A binder for the eukaryotic large ribosomal subunit protein uL11 faces a surface of mixed chemistry. The site spans helices, strands and loops, and it sets charged side chains beside nonpolar ones, hydroxyls and exposed backbone. Covering any polar group costs it water, so a partner must offer suitable interactions in return. Here that partner is a minibinder of 69 residues. All structures and binding outcomes below are computed predictions, and none has been tested by experiment.

The target sequence is: MPPKFDPNEIKTVYLRVVGGEVGATSSLAPKVGPLGLSPKKVGDDIAKATADWKGLKITVKLVIQNRNAQIEVVPSAASLIIKALKEPPRDRKKVKHVKHNGNITFDDILTIARTMRARSMAKKLSGTVKEILGTSQSVGCTIDNCHPQDLIKQIDNGEIEIPEE

The starting binder is: DELFRKYYYLSMRILKEMMRIVNKEDEEDEGGNPRRRRERSELRDIILDAMDIVELIAVIYLEYKEQHQ

A model of the two together, with the target as the first chain:
């Protein structure tokens, strides 16, 4: 009794992957095989779609219709910040003075916030900006050589004005 | 809706605080034991992954709300 494929039916699958890698096809097969997709082809397509994210653990969205999969990268705030730092994923080796954190500009923060706006729980862009600054603090970077917490206070105090959109 | 937002922000606050603690220990670790540095690195990766998953859950929730407006 073969399942009936509705060519208009759309199925969405979210996967956590390491960018640029064609790994984990054995873990991919159980998730996409029943949907009529080739695990090898999907794995190759994911590696291509995530080439800009090499070495980072990220989410991809598979939009599946009529045994076809469209692949979309769903970047997180942390992954966007790390990519903006223009540094490879940090290798945890013994180092006395670790300069992994780096610095990005406030314009980078605004760009990331606008990218994340539709996926943010905040009601205003300024709230999204503060969320991105909080994540920057967790990643451990500075913004225009300032600590992210200081910028959050300045936004709260009105010293930095964030466009409403 | 209100309950989801509350748990989202609580979860993110907890994870960010855990990252703050780990980052402070990493900065204070002079001549550190390689095993402890590796364990902290693995913990940072777990916390970052957890933060990404919480964000993904929020994305899924928002997509569900949009479909049922």
């Amino acid at each position: 009794m073969p399942p009936k494929f509705d060519p208009n039916e759309i199925k969405t699958v979210y996967l956590r992957v390491v960018g640029g890698e064609v790994g984990a096809t054995s873990s991919l097969a159980p998730k996409v095989g029943p949907l009529g997709l080739s695990p090898k082809k999907v794995g190759d397509d994911i590696a291509k779609a995530t080439a800009d994210w090499k070495g980072l653990k990220i989410t991809v969205k598979l939009v599946i219709q009529n045994r076809n999969a469209q692949i979309e990268v769903v970047p997180s705030a942390a992954s966007l910040i790390i990519k903006a730092l223009k540094e490879p994923p940090r290798d945890r080796k013994k180092v006395k003075h670790v300069k992994h954190n780096g610095n990005i500009t406030f314009d980078d923060i605004l760009t990331i916030a606008r990218t994340m706006r539709a996926r943010s729980m905040a009601k205003k862009l300024s709230g999204t900006v503060k969320e991105i600054l909080g994540t920057s603090q967790s990643v451990g970077c500075t913004i225009d050589n300032c600590h992210p917490q200081d910028l959050i206070k300045q936004i709260d105090n009105g010293e930095i004005e964030i466009p409403e959109e | 809706d209100e309950l989801f937002r509350k748990y989202y922000y609580l979860s993110m606050r907890i994870l960010k605080e855990m990252m703050r603690i780990v980052n402070k220990e990493d900065e204070e670790d002079e001549g550190g034991n390689p095993r402890r540095r590796r364990e902290r690195s693995e913990l940072r990766d777990i916390i970052l992954d957890a933060m990404d998953i919480v964000e993904l859950i929020a994305v899924i929730y928002l997509e569900y709300k949009e479909q049922h407006q």

The binder meets the site with two helices. Helix 1 runs from the target's Met121 loop along the target helix bearing Glu131 and Ser138. Helix 2 reaches target Ser76 and the strands carrying Tyr14, Arg16 and Lys57. Each step edits the parent sequence, meaning the best design so far, and is compared with it. Edits always name binder residues.

The first step tries Ser41Gly, and predicted binding holds about steady. Ser41, in helix 2, has no lasting contact with the target, and the glycine only grazes target His97. Removing the side chain thus appears to cost the interface little. The parent sequence is unchanged.

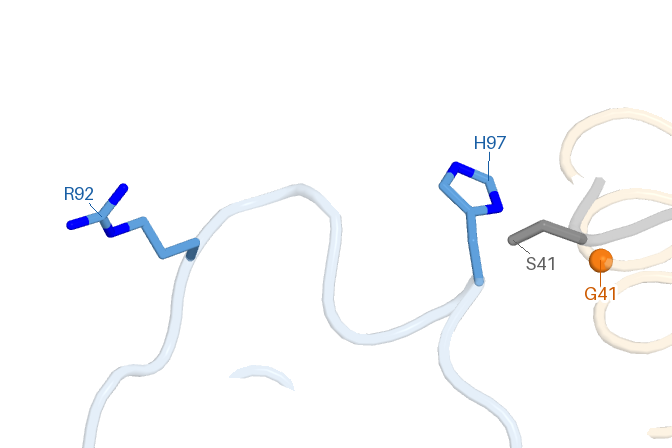
Ser41Gly is shown near target Arg92 and His97, with the old side chain in gray, the new residue in orange and target residues in blue. Here and below, any dashes link polar atoms that lie close in one sampled model; the text follows the consensus of the predictions, so the two can differ.

The variant carrying Arg5Gln and Asp52Leu is predicted to bind far worse. In the parent sequence, Arg5 of helix 1 lies against target Met121 and hydrogen bonds to its backbone, while Asp52 of helix 2 forms a salt bridge with target Arg16 and a hydrogen bond with target Ser76. Leucine can supply neither polar interaction. The variant cannot be placed reliably on the target, however, so its contacts are unknown and the loss cannot be divided between the edits. Both are discarded.

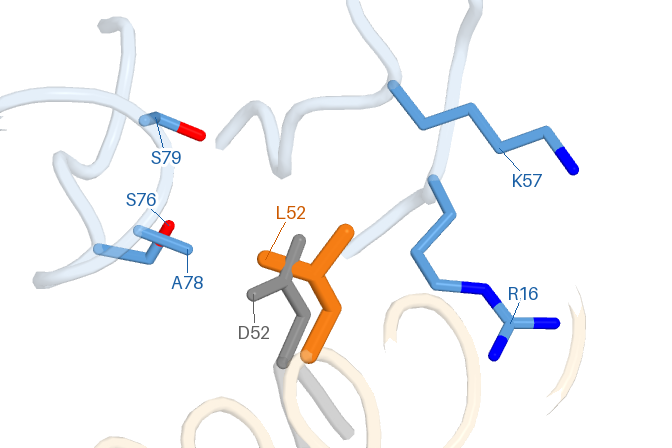
Asp52Leu is shown with target Arg16, Lys57 and Ser76.

With Tyr9Arg and Asp52Leu, modelled recognition of the target is far poorer than in the parent sequence. Binder Tyr9, in helix 1, normally rests on target Met121 and hydrogen bonds to target Glu131 and the backbone of Met121 and Ala122. Again no dependable bound arrangement emerges. The recurrence of Asp52Leu casts suspicion on losing the carboxylate, but each time a contact with the Met121 loop is also altered. Neither edit is kept.

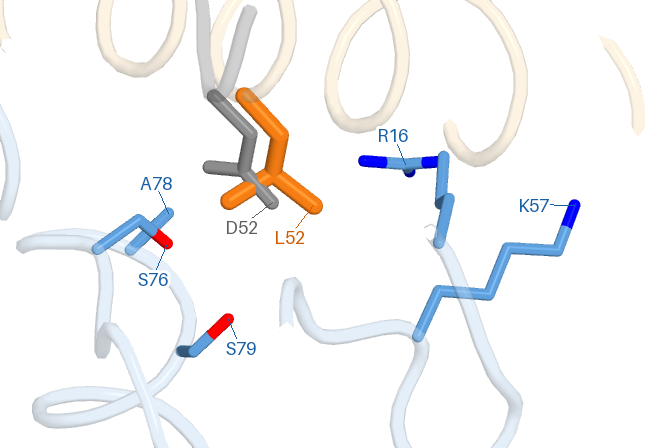
Asp52Leu appears among target Arg16, Ser76, Ala78 and Ser79.

For Lys16His, the prediction is improved binding. The lysine, in helix 1, simply leans against target Gly134, whereas histidine contacts target Thr135 and hydrogen bonds to Ser138. Its compact ring offers a flat face and nitrogens that can donate or accept hydrogen bonds, which plausibly suits these small hydroxyl-bearing residues. Since the edit is made alone, the gain belongs to it, and His16 enters the parent sequence.

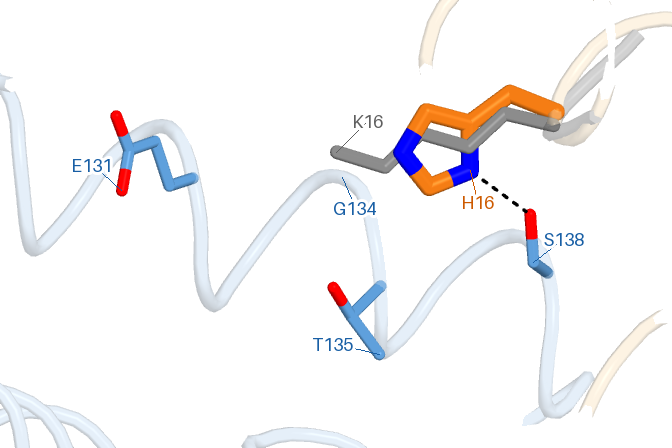
Lys16His is shown beside target Glu131, Gly134, Thr135 and Ser138.

Introduced together, Arg5Trp and Glu55Thr are a large setback for predicted binding. Binder Glu55, in helix 2, lies against target Ser76 and hydrogen bonds to the backbone of Ala77. Threonine may be too short to do this, and a rigid tryptophan may not reproduce the hold of binder Arg5 on target Met121. These remain conjectures, because the variant has no trustworthy placement. The edits are dropped.

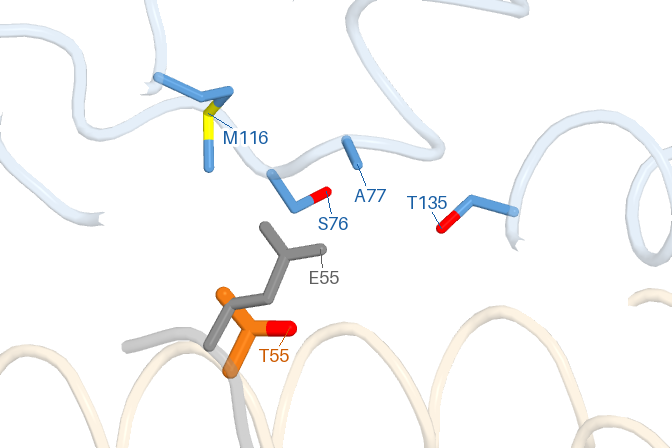
Glu55Thr is shown with target Ser76, Ala77, Met116 and Thr135.

By computation, Asp49Glu with Glu55Tyr should lower affinity. At binder position 49, in helix 2, the longer acid preserves the salt bridges to target Arg16 and Lys57. Tyr55 still touches target Ser76 and reaches Met116, but gives up the hydrogen bond to the Ala77 backbone, and binder Asp52 no longer fits closely against target Ser76. Added nonpolar contact seems not to repay the disturbance, although neither edit is tested alone. The parent sequence stands.

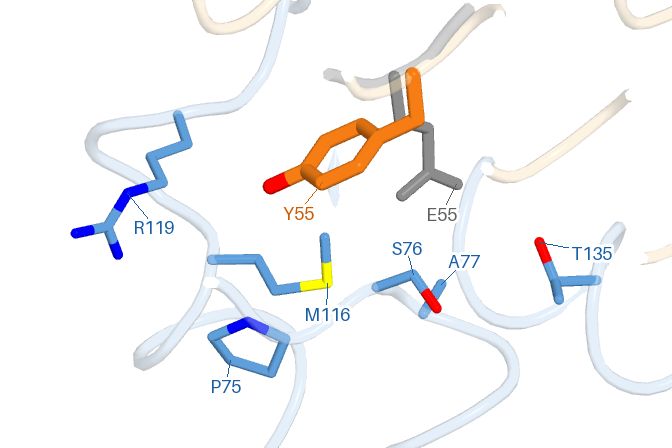
Glu55Tyr is shown among target Ser76, Ala77, Met116 and Arg119.

The next step tries Tyr8Ala with Asn23Lys, both in helix 1, and modelled binding drops. Alanine loses the contact that the tyrosine ring makes with target Met121. Lys23 exchanges the asparagine's hydrogen bond to the backbone of target Ser138 for one to that of Gln137, and touches Gly140. Elsewhere, binder Met51 meets target Thr135 and binder Val59 meets target Tyr14. Uncovering part of Met121 may outweigh these additions, but the lysine could also be at fault. Neither edit is retained.

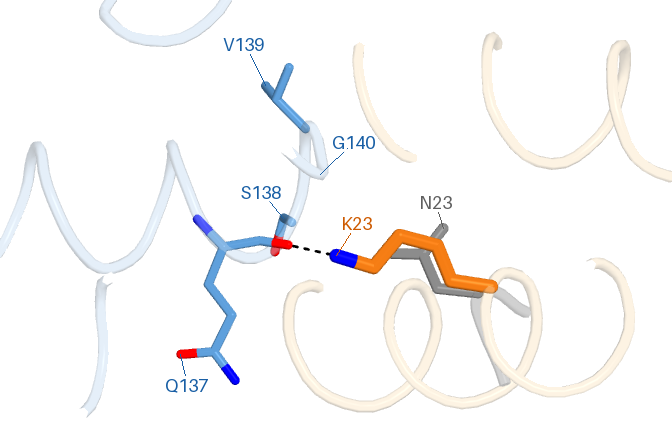
Asn23Lys is shown beside target Gln137, Ser138, Val139 and Gly140.

The Ser41Gly variant, now made with His16 present, is predicted to bind about as well as the parent sequence. The serine has no regular partner, and the glycine merely brushes target Arg92. This agrees with a position at the margin of the site, and serine stays.

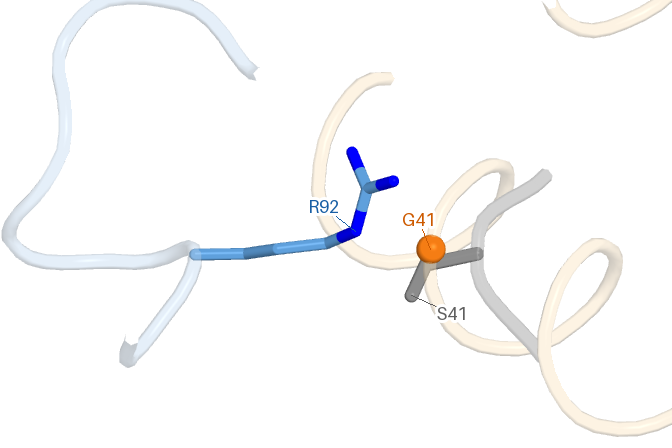
Ser41Gly is shown near target Arg92.

In the variant with Met19Ser and Lys65Arg, computed recognition is poorer. Binder position 19, in helix 1, touches target Ser138 with either side chain, and position 65, in helix 2, has no sustained contact before or after. Binder Met51 gains contact with target Thr135, while binder Leu62 parts from target Arg119. Serine probably covers less surface than methionine, but the contacts give no clear explanation. Both edits are set aside.

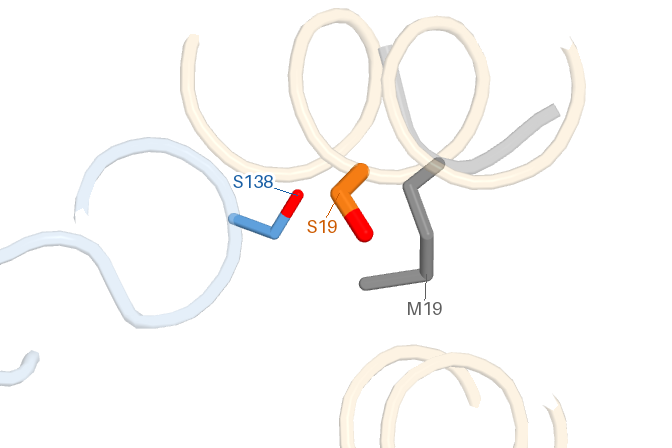
Met19Ser is shown next to target Ser138.

For Asn23Arg with Ser41Gly, the prediction is stronger binding. Where the asparagine hydrogen bonds to the backbone of target Ser138, arginine bonds to that of Val139 and lies against Gly140. Its long side chain ends in hydrogen bond donors well suited to the carbonyls exposed where a helix ends. Gly41 has no persistent contact and is neutral alone in this same parent sequence, so Arg23 is the likely source of the gain. Binder Met51 and Val59 also meet target Thr135 and Tyr14, respectively, though they do so in the rejected Asn23Lys variant too. Both edits are carried forward.

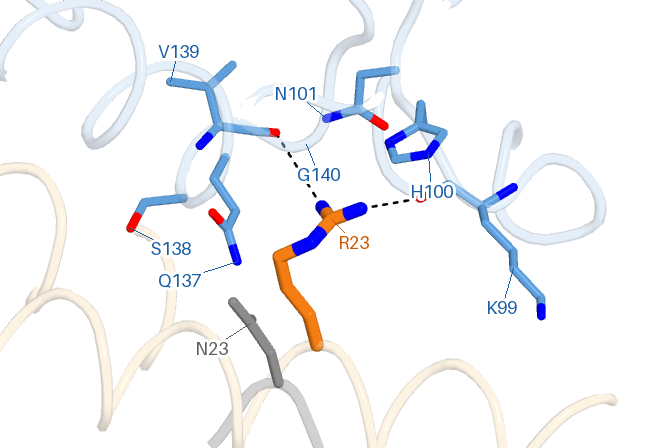
Asn23Arg is shown with target Gln137 through Gly140 and Lys99 through Asn101.

Introduced into this binder, His16Arg and Met18Gln are a setback for predicted binding. The new arginine hydrogen bonds to target Thr135 and the backbone of Glu131 and touches Gly134, but the histidine's bond to target Ser138 is gone. Binder Val59 also leaves target Tyr14. Position 18, in helix 1, stays out of the interface, though it might affect the binder's own fold. Since neither lysine nor arginine at binder position 16 bonds to target Ser138, a compact ring that does may be the better fit. The parent sequence is kept.

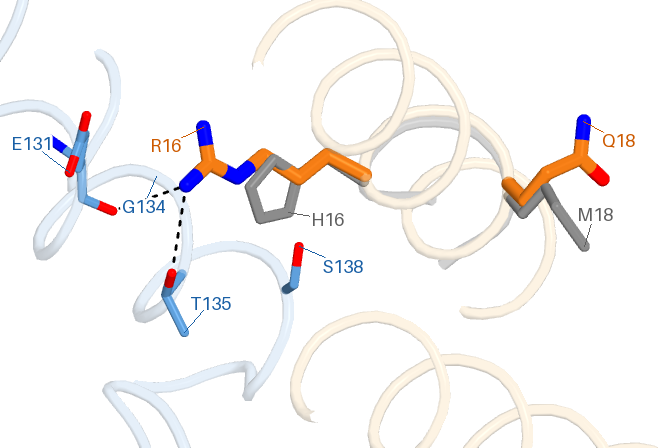
His16Arg and Met18Gln are shown with target Glu131, Gly134, Thr135 and Ser138.

In silico, Arg5Met with Leu56Pro should lower affinity sharply. Binder Arg5 sits near the like charge of target Lys123, and methionine would relieve that repulsion, but its side chain cannot donate a hydrogen bond to the Met121 backbone. Binder Leu56 covers target Tyr14 and Thr59, and proline, which lacks an amide hydrogen, is likely to distort helix 2 there. No reliable complex is obtained to separate these possibilities, and the edits are rejected.

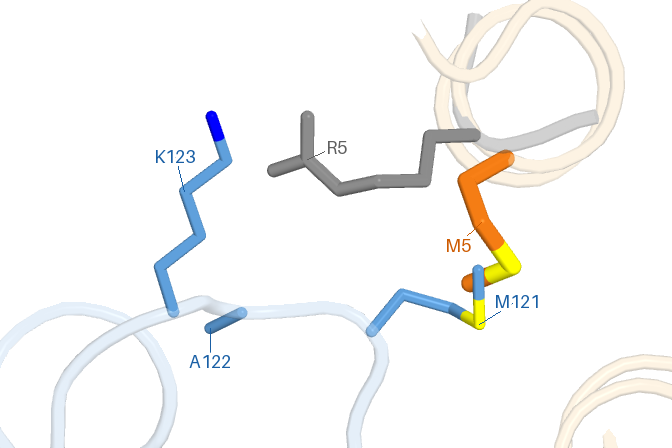
Arg5Met is overlaid on the pose of the parent sequence, beside target Met121, Ala122 and Lys123.

Another step tries Arg44Lys with Ala58Leu, both in helix 2, and modelled binding rises. Lys44 gives up the arginine's hydrogen bond to the backbone of target Val139, while binder Arg23 gains one to the backbone of target Ser138. Leu58 touches target Met121, as the alanine does, and binder Leu62 loses its contact with that residue. The larger nonpolar side chain at position 58 may enclose the methionine more snugly, but the gain can be assigned only to the pair. Both join the parent sequence.

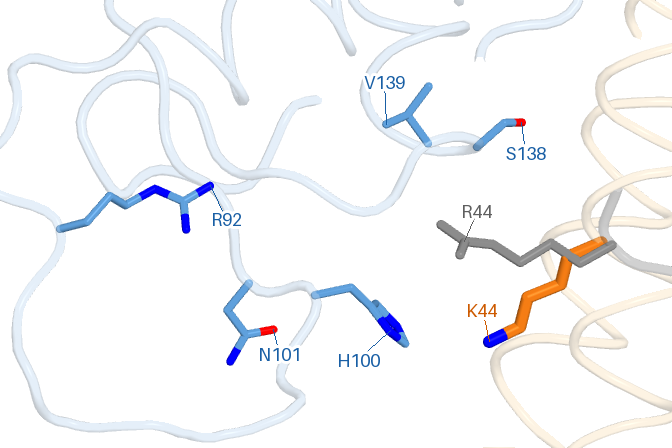
Arg44Lys is shown with target Arg92, His100, Asn101, Ser138 and Val139.

The Leu56Tyr variant is expected to bind far worse. Like leucine, tyrosine lies against target Tyr14 and Thr59, and it adds a hydrogen bond to the Tyr14 backbone. Binder Val59 gains contact with target Val74, while binder Asp52 loses its close fit against target Arg16. These changes scarcely explain so large a loss. One inference is that the bulky ring disturbs how helix 2 sits on the strands. Leucine is retained.

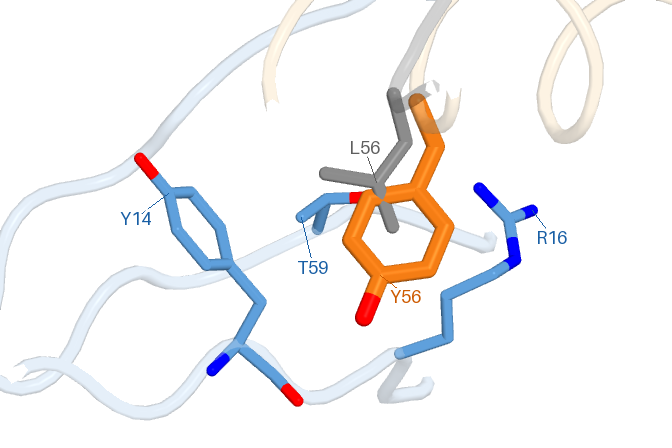
Leu56Tyr is shown with target Tyr14, Arg16 and Thr59.

With Leu3Glu and Ile53Glu, predicted recognition improves over the parent sequence. Ile53, in helix 2, hardly reaches target Arg16, but glutamate forms a salt bridge with it, joining binder Asp49 and Asp52 around that positive charge. Binder Tyr9 also gains a hydrogen bond to the backbone of target Met121. Position 3, in helix 1, engages the target with neither side chain. The salt bridge is the most evident explanation, although a contribution from Glu3 cannot be excluded. Both edits are adopted.

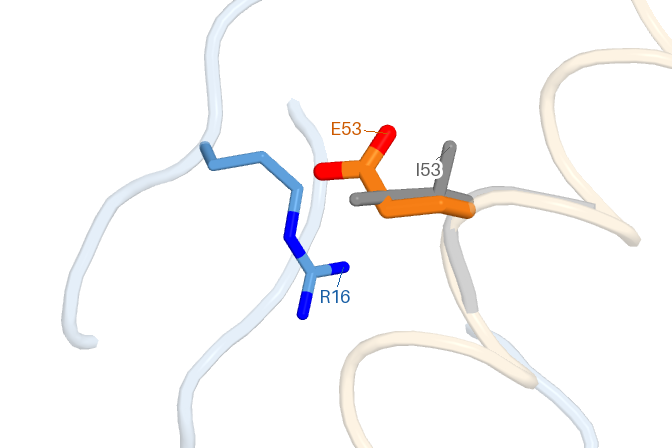
Ile53Glu is shown beside target Arg16.

For Tyr9Arg with His16Ser, the prediction is greatly weakened binding. Arginine only skims target Met121 and Ala122, losing the tyrosine's close fit and its hydrogen bonds to that loop and to target Glu131. Ser16 preserves the bond to target Ser138 but loses contact with Thr135. Binder Tyr8 comes against target Met121 as binder Phe4 leaves it. Both edits remove a ring that combines surface contact with hydrogen bonding, and either or both may be responsible. Neither is kept.

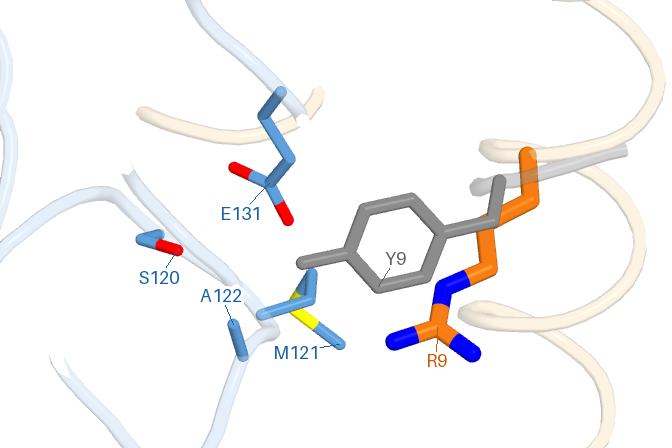
Tyr9Arg is shown with target Ser120, Met121, Ala122 and Glu131.

The best design overall carries Leu3Glu, Lys16His, Asn23Arg, Ser41Gly, Arg44Lys, Ile53Glu and Ala58Leu. It is predicted to bind far better than the starting binder, and its interface is modelled with confidence.

Its sequence is: DEEFRKYYYLSMRILHEMMRIVRKEDEEDEGGNPRRRRERGELKDIILDAMDEVELILVIYLEYKEQHQ

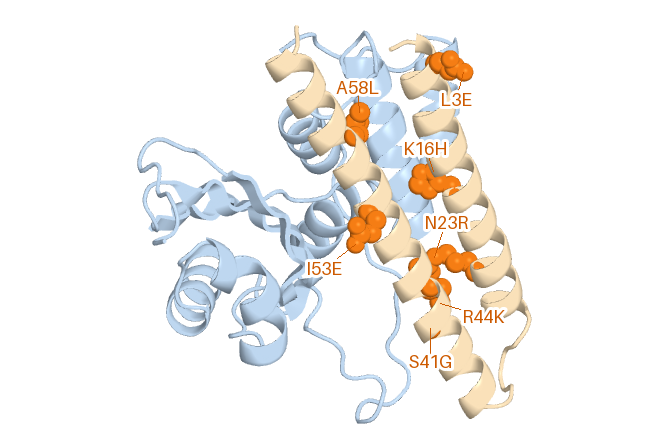
The whole final complex is shown with the target in pale blue, the binder in pale orange and the side chains that differ from the start as orange spheres.

The predictions favor a binder that matches each part of this site in kind. Around target Met121, they favor nonpolar cover from binder Phe4, Tyr9 and Leu58, with Arg5 and Tyr9 hydrogen bonding to the loop backbone. Along target Thr135 to Val139, they favor histidine at binder position 16, methionine at 19 and the long donor arginine at 23. Target Arg16 and Lys57 are best met by a cluster of acids at binder positions 49, 52 and 53, with binder Glu55 reaching the backbone of target Ala77. Target Tyr14 is covered by the aliphatic binder residues Leu56, Val59 and Ile60, while binder Glu63, never edited, pairs with target Lys61. Binder position 41 accepts serine or glycine.

The preferences for histidine over lysine at binder position 16 and leucine over tyrosine at 56 rest on single edits, whereas most others are inferred from pairs or from contacts alone. With that caution, the predictions favor avoiding tyrosine or proline at position 56, loss of the acids at 52 and 55, and replacement of Arg5 or Tyr9 by side chains that cannot keep their hold on the target's Met121 loop.